The target is a copper chaperone from Hyphomicrobiales, or possibly one domain of it.

Target sequence: MPYVMRNAEGEICGLCEQPQEGYADEFLANSDSAVVAFLNKPAGVTAVSARQFKLQLLAEGLLDEVDAWVGQQPREVQIAYEYSGTFVMDSPMMKEGFAAMGFTNGQVLEFFTAAAQL

Starting binder sequence: PSEEELEEREIIRESMKEAGRKMKKWMKKYGIAEDEDHKYLGQFITIFAILFREKLRKYRKEVAKKRNQ

Here is the predicted structure of the unmutated complex.
Amino acid sequence: MPYVMRNAEGEICGLCEQPQEGYADEFLANSDSAVVAFLNKPAGVTAVSARQFKLQLLAEGLLDEVDAWVGQQPREVQIAYEYSGTFVMDSPMMKEGFAAMGFTNGQVLEFFTAAAQL
Amino acid sequence: PSEEELEEREIIRESMKEAGRKMKKWMKKYGIAEDEDHKYLGQFITIFAILFREKLRKYRKEVAKKRNQ
């Protein structure tokens, strides 16, 4: 279904549903490995669902400690924990915070990438 | 619980304390109000998990060395 755009290096850099002459005029099937790879590639993980986030904490044996910590926090924190639907890692404020504390993007991404598979 | 289980539980607690200290310093340094704590919940928990992974990795490497001696 998609028509693909390739960059100067021959890599897919865009998809269109309609042919766009000079931009995206090469048809590939939805199941083509290059199309699938492009659809999966553009993001490092930027957000995970609250379910994925908590399941990752459980897998690492941390969920009970996080739950206990949240229970000791102001009500606003408890509400944010209970009712947030997603946890976002790539907002400008979050990126600045991680960098200011000396964490690399790779360290942060490792956790979120694992959570995204849950 | 085994000695290893007790040590791993302690690593969890130490990681939480360190994450709290890092978050508190950052919020104070950049003038972030205490009533905005809820906005940084995901950041705190992520920092905690990163610290735990690093400390646990070091500890398990030490345990593996002792078994091979």

All structures and binding changes described here are computed predictions, not measurements.

## Variant 1

The starting binder, the first reference, takes four mutations in helix 2: leucine 41 to isoleucine, phenylalanine 44 to isoleucine, isoleucine 45 to methionine and threonine 46 to tryptophan. The original residues cover a nonpolar target surface including Phe53, Trp69, Tyr81 and Phe98. Incorporating these mutations is predicted to reduce affinity sharply. No reliable complex emerges, perhaps partly because tryptophan is too large for the space beside target Phe98 and Phe112.

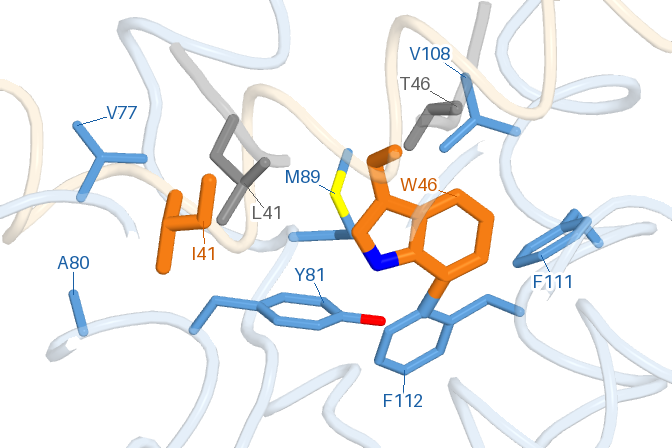
Threonine 46 to tryptophan and leucine 41 to isoleucine, with old side chains gray, new ones orange and target residues, including Tyr81 and Phe112, blue. Dashes in these pictures mark polar contacts in a single prediction; the text follows the consensus of the predictions, so the two can differ.

## Variant 2

The mutations are leucine 41 to alanine, glutamine 43 to glycine, isoleucine 45 to proline and arginine 53 to asparagine. The first three originally meet target Trp69, Met94 and Phe53, among others, while Arg53 forms salt bridges with target Glu60 and Glu110. Predicted binding goes down steeply. The binder's placement is uncertain, and proline and glycine probably destabilize helix 2.

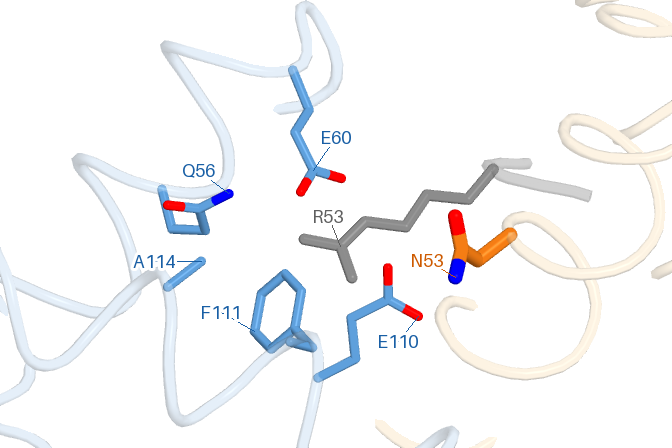
Arginine 53 to asparagine, overlaid on the reference pose near target Glu60 and Glu110.

## Variant 3

This variant combines isoleucine 12 to methionine, lysine 22 to glutamate, phenylalanine 52 to valine and arginine 53 to glutamine. Binder Ile12 and Phe52 touch target Leu62, Lys22 meets target Met101, and Arg53 holds the salt bridges. The variant should bind far less tightly than the reference. It has no dependable pose, possibly because it sheds positive charge against an acidic target.

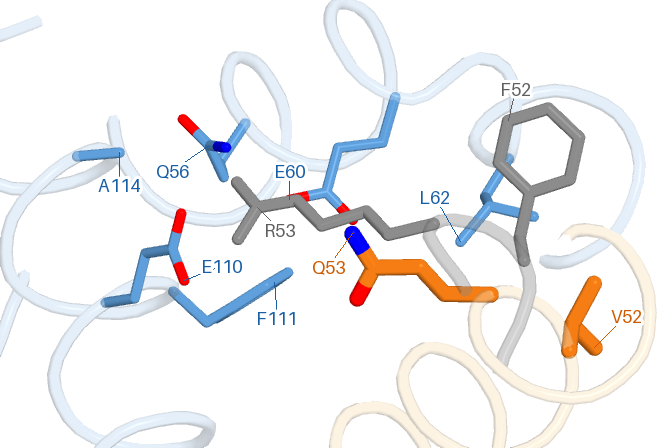
Arginine 53 to glutamine and phenylalanine 52 to valine, near target Glu60, Leu62 and Glu110.

## Variant 4

Helix 1 takes arginine 13 to lysine and methionine 23 to leucine. Arg13 grazes target Glu65, and Met23 rests on target Met101. The modelled variant engages the target much less strongly than the reference. Its pose is unresolved, and the original contacts do not explain so large a loss.

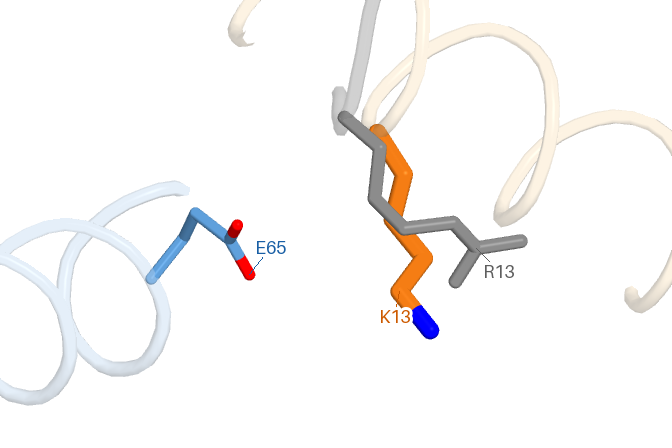
Arginine 13 to lysine, overlaid on the reference pose near target Glu65.

## Variant 5

Aspartate 37 to serine accompanies phenylalanine 52 to methionine. Asp37 brushes target Val77, and Phe52 lies against target Leu62. Incorporating the pair is expected to reduce affinity greatly. No convincing complex results, for reasons these modest contacts leave unclear.

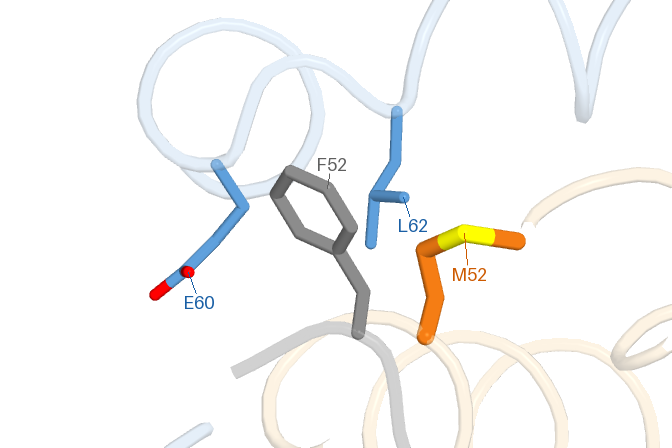
Phenylalanine 52 to methionine, beside target Glu60 and Leu62.

## Variant 6

Isoleucine 45 to methionine is paired with phenylalanine 52 to tyrosine. Ile45 nestles among target Phe53, Leu57, Val66 and Tyr81, and Phe52 meets target Leu62. Computed binding drops sharply. The pose is uncertain, but flexible methionine may fill that pocket less well than branched isoleucine.

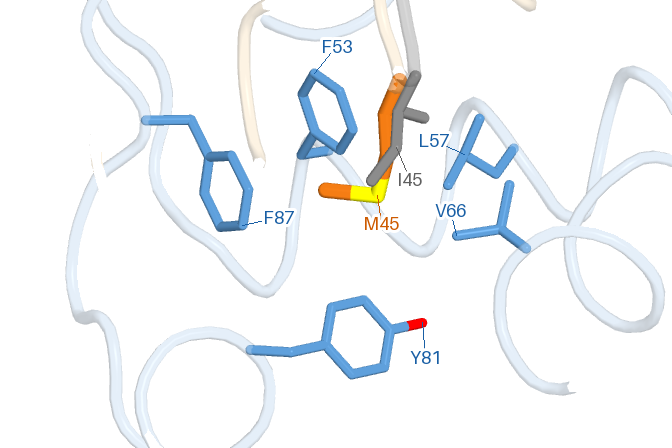
Isoleucine 45 to methionine, among target Phe53, Leu57, Val66 and Tyr81.

## Variant 7

Alanine 49 to leucine and phenylalanine 52 to tyrosine replace residues touching target Phe111 and Leu62, respectively. This variant should bind much less tightly than the reference. It cannot be placed reliably. Leucine may crowd the interface, though the tyrosine shared with variant 6 could also be responsible.

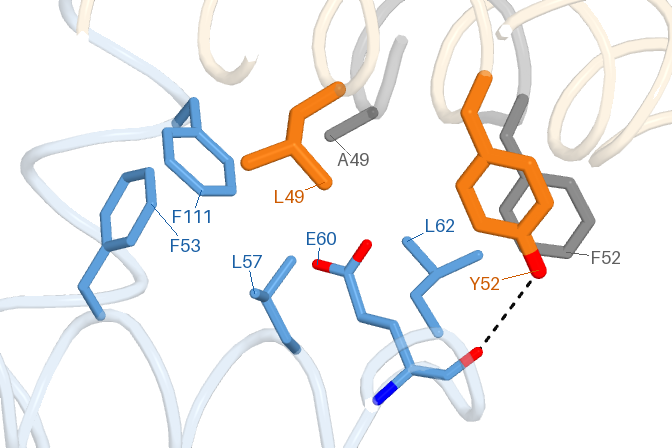
Alanine 49 to leucine and phenylalanine 52 to tyrosine, near target Leu62 and Phe111.

## Variant 8

The mutations are threonine 46 to methionine, isoleucine 50 to histidine and arginine 53 to histidine. Thr46 contacts target Phe98 and Phe112, Ile50 meets target Phe103 and Val108, and Arg53 pairs with the target glutamates. In the prediction, the variant engages far less strongly than the reference. No clear pose emerges, and polar, mostly neutral histidine probably replaces neither a hydrocarbon nor a charge well.

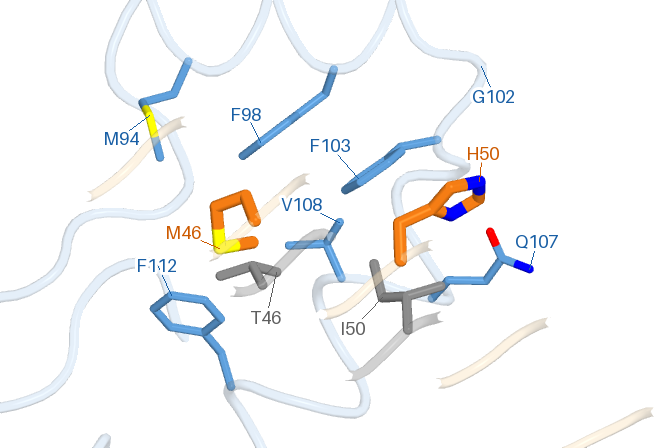
Threonine 46 to methionine and isoleucine 50 to histidine, near target Phe98, Phe103 and Val108.

## Variant 9

Phenylalanine 44 to leucine, isoleucine 50 to valine and arginine 53 to methionine alter residues whose target partners include Trp69, Val108 and Glu110, respectively. Incorporating them is predicted to cut affinity severely. Placement is doubtful, plausibly because methionine cannot form salt bridges and valine fills less space.

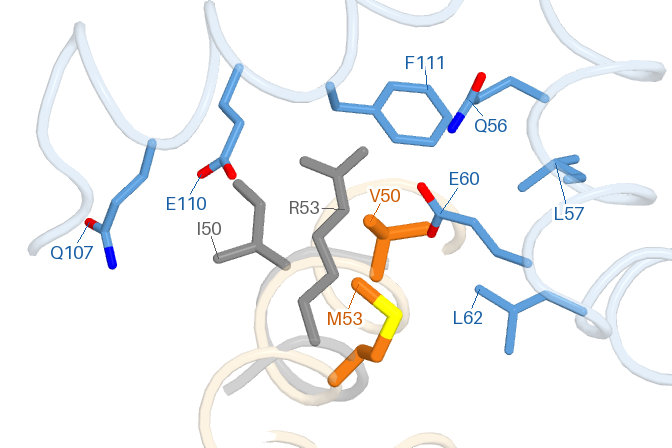
Arginine 53 to methionine and isoleucine 50 to valine, overlaid on the reference pose near target Glu60, Gln107 and Glu110.

## Variant 10

Aspartate 35 to arginine comes with arginine 53 to tryptophan. Asp35 has no lasting target contact, whereas Arg53 bridges target Glu60 and Glu110. Predicted binding falls a long way. The complex is unresolved, and a positive charge added elsewhere apparently cannot replace those bridges.

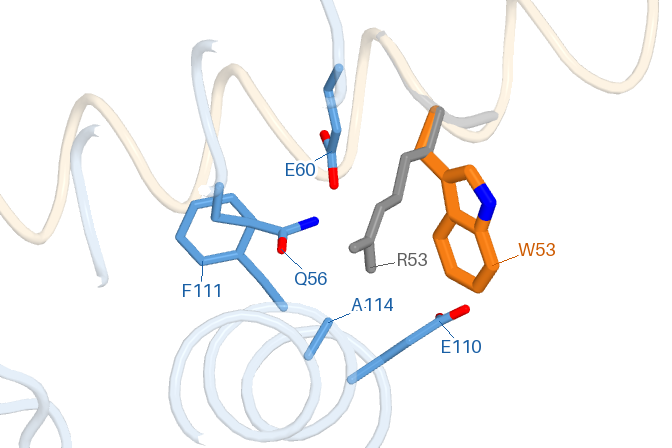
Arginine 53 to tryptophan, overlaid on the reference pose near target Glu60, Glu110 and Phe111.

## Variant 11

This variant carries lysine 22 to leucine, glycine 42 to aspartate, glutamine 43 to isoleucine and phenylalanine 44 to leucine. Gly42 skims target Phe53 and Phe87, while the others touch target Met101, Met94 and Trp69. It should bind far less tightly than the reference. No trustworthy pose results, perhaps because aspartate pushes a charge into a cramped aromatic site.

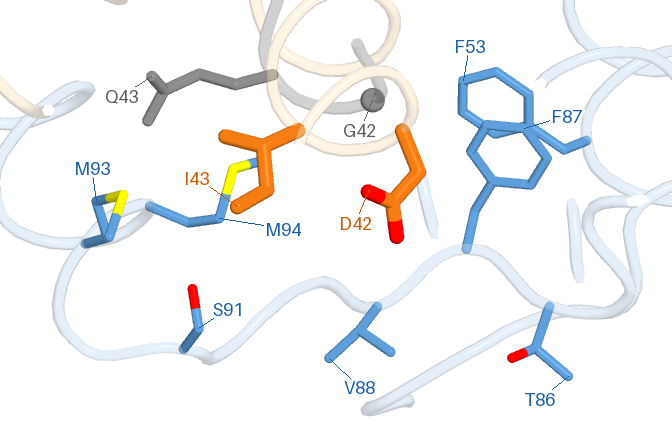
Glutamine 43 to isoleucine and glycine 42 to aspartate, near target Phe53, Phe87 and Met94.

## Variant 12

Tryptophan 26 to tyrosine is paired with glutamine 43 to methionine. Trp26 rests on target Gly97 and Met101. Gln43 touches target Met94 and Phe98 and hydrogen bonds to the Met94 backbone. The modelled variant engages the target far more strongly than the reference and replaces it.

Tyr26 adds target Ala100. Met43 gives up the hydrogen bond but extends its packing to target Met93, Gly97 and Met101. A flexible nonpolar chain probably suits this methionine-rich patch, although neither mutation is tested alone.

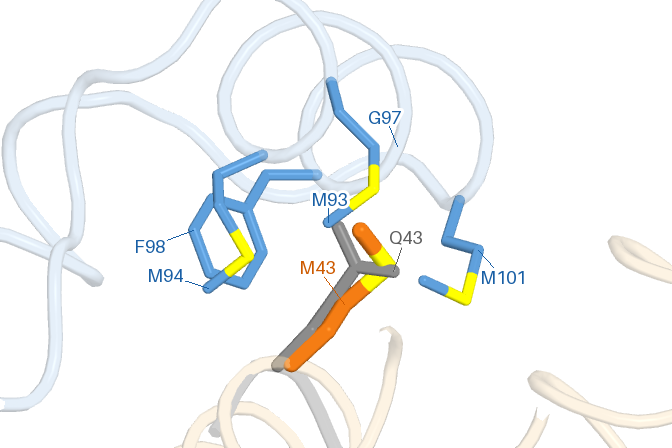
Glutamine 43 to methionine, among target Met93, Met94, Gly97, Phe98 and Met101.

## Variant 13

The mutations are aspartate 37 to leucine, phenylalanine 44 to arginine, isoleucine 47 to valine and phenylalanine 52 to alanine. Asp37 grazes target Val77, Phe44 meets target Trp69, Ile47 touches target Phe98, Met101 and Phe103, and Phe52 meets target Leu62. Incorporating all four is predicted to boost affinity, making this the reference.

Leu37 now lies against target Trp69 and Val77, a plausible source of the gain, while the other three keep their partners. Binder Lys22 and Tyr30 gain hydrogen bonds to the target's Met101 backbone and Glu96, respectively, though some helix 1 packing is lost.

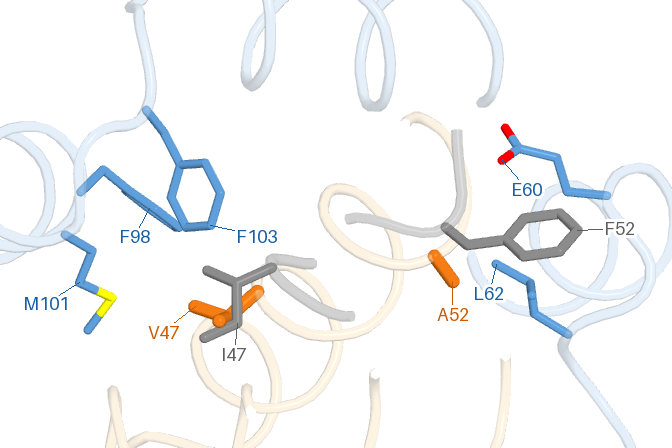
Isoleucine 47 to valine and phenylalanine 52 to alanine, near target Leu62, Phe98 and Phe103.

## Variant 14

This variant combines arginine 13 to tyrosine, lysine 29 to tyrosine, arginine 44 to methionine and phenylalanine 48 to valine. Arg13 and Lys29 make little or no contact, Arg44 meets target Trp69, and Phe48 covers target Leu62, Glu65 and Val66. Computed binding goes down steeply.

Met44 still reaches target Trp69, but Val48 and both tyrosines make no consistent contact, and binder Ala52 loses target Leu62. Valine is probably too short to replace the ring.

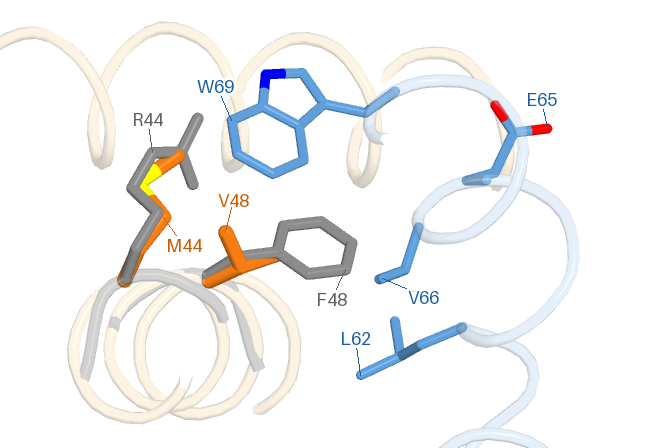
Phenylalanine 48 to valine and arginine 44 to methionine, near target Leu62, Val66 and Trp69.

## Variant 15

The mutations are glutamate 10 to arginine, tyrosine 26 to tryptophan and isoleucine 50 to leucine. Glu10 has no regular target partner, Tyr26 touches target Met93, Gly97 and Met101, and Ile50 meets target Phe103, Gln107 and Val108. The variant should bind more tightly than the reference, and it is carried forward.

Trp26 adds a hydrogen bond to the target's Met93 backbone, and Leu50 trades target Gln107 for Phe98 and Phe111. Binder Lys29 gains a salt bridge with target Glu96, while Lys22 loses its hydrogen bond. Better nonpolar packing and the new polar contacts may both help. Tryptophan's return also hints that Met43 drives the gain in variant 12.

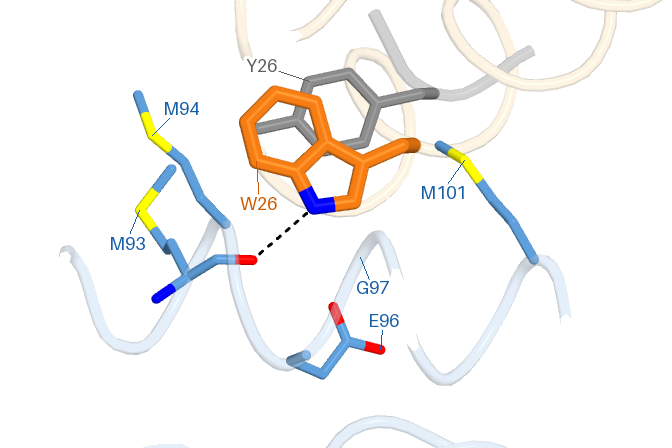
Tyrosine 26 to tryptophan, beside target Met93, Gly97 and Met101.

## Variant 16

This variant carries lysine 22 to leucine, leucine 37 to serine, phenylalanine 48 to asparagine and leucine 51 to methionine. The old residues' target partners include Met101, Trp69, Leu62 and Phe103, respectively. As modelled, it engages less strongly than the reference.

Leu22 and Met51 keep their partners, but Ser37 and Asn48 only brush the target. Lost nonpolar packing probably outweighs a new salt bridge between binder Arg13 and target Glu65.

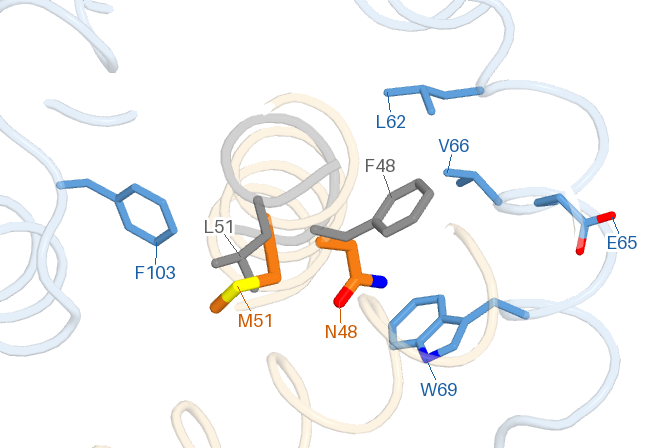
Phenylalanine 48 to asparagine and leucine 51 to methionine, near target Leu62, Trp69 and Phe103.

## Variant 17

The mutations are methionine 16 to lysine, leucine 37 to tyrosine, alanine 49 to asparagine and arginine 53 to leucine. Met16 and Leu37 share target Trp69, Ala49 touches target Phe111, and Arg53 bridges the target glutamates. Incorporating the set is expected to reduce affinity drastically. No reliable pose remains, plausibly because polar groups enter nonpolar sites as the salt bridges disappear.

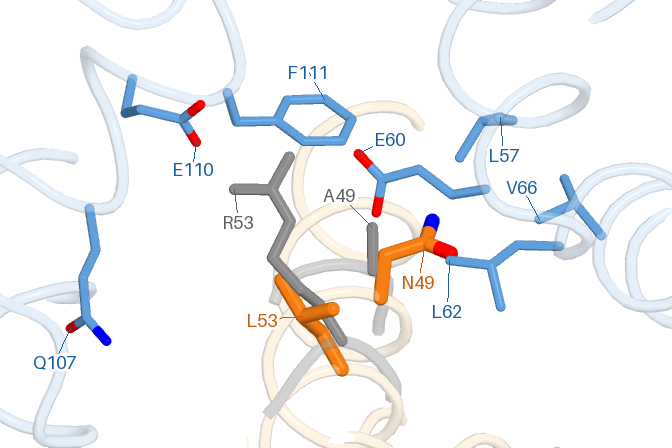
Arginine 53 to leucine and alanine 49 to asparagine, overlaid on the reference pose near target Glu60, Glu110 and Phe111.

## Variant 18

Helix 1 takes methionine 16 to tyrosine, tryptophan 26 to lysine and lysine 29 to asparagine. Met16 touches target Glu65, Val66 and Trp69, Trp26 covers target Met93, Gly97 and Met101, and Lys29 pairs with target Glu96. Predicted binding goes down sharply. The binder's position is uncertain, perhaps because several anchors of this helix change together.

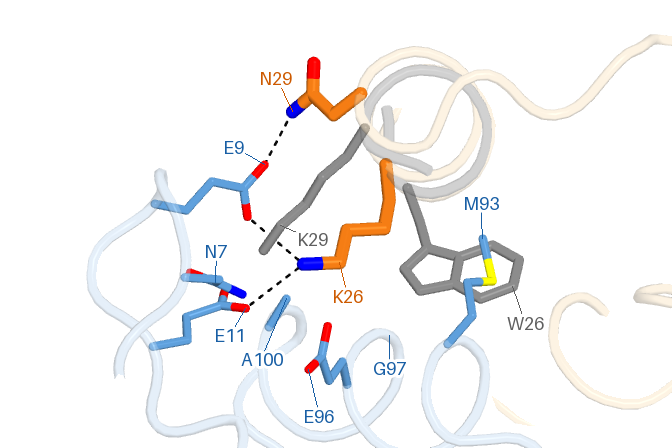
Tryptophan 26 to lysine and lysine 29 to asparagine, near target Met93, Glu96 and Gly97.

## What the predictions favor

The best design is variant 15, predicted to bind far better than the start. It carries Arg10, Leu37, Met43, Arg44, Val47, Leu50 and Ala52, with Trp26 restored.

Final sequence: PSEEELEERRIIRESMKEAGRKMKKWMKKYGIAEDELHKYLGMRITVFALLAREKLRKYRKEVAKKRNQ

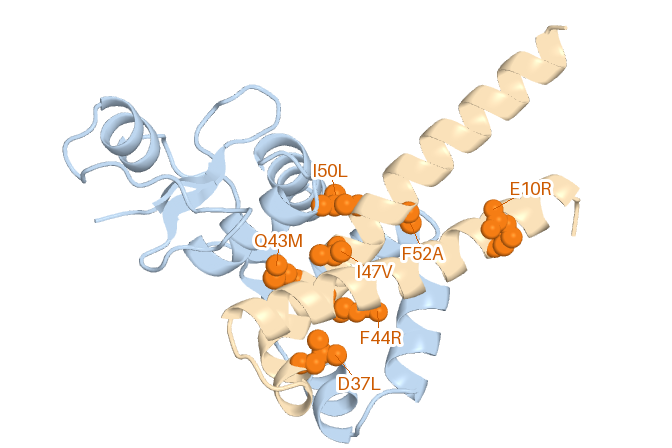
The final complex, with the target pale blue, the binder pale orange and side chains that differ from the start as orange spheres.

Because mutations come in groups, preferences at single positions are inferences. The predictions favor a largely nonpolar face on binder helix 2: leucines at 37 and 41 against target Trp69, methionine at 43 in the methionine-rich patch, isoleucine at 45, phenylalanine at 48 and leucine at 50, with small residues at 46 and 49. Helix 1 supports it through Ile12, Met16 and an aromatic residue at 26. Around this core, binder Arg53 pairs with target Glu60 and Glu110, and binder Lys29 and Tyr30 with target Glu96. Binder positions 44 and 52 need not be aromatic.

The predictions disfavor replacing binder Arg53, shrinking Phe48, adding bulk at 46 or 49, burying polar or charged groups in the core, and putting proline into helix 2.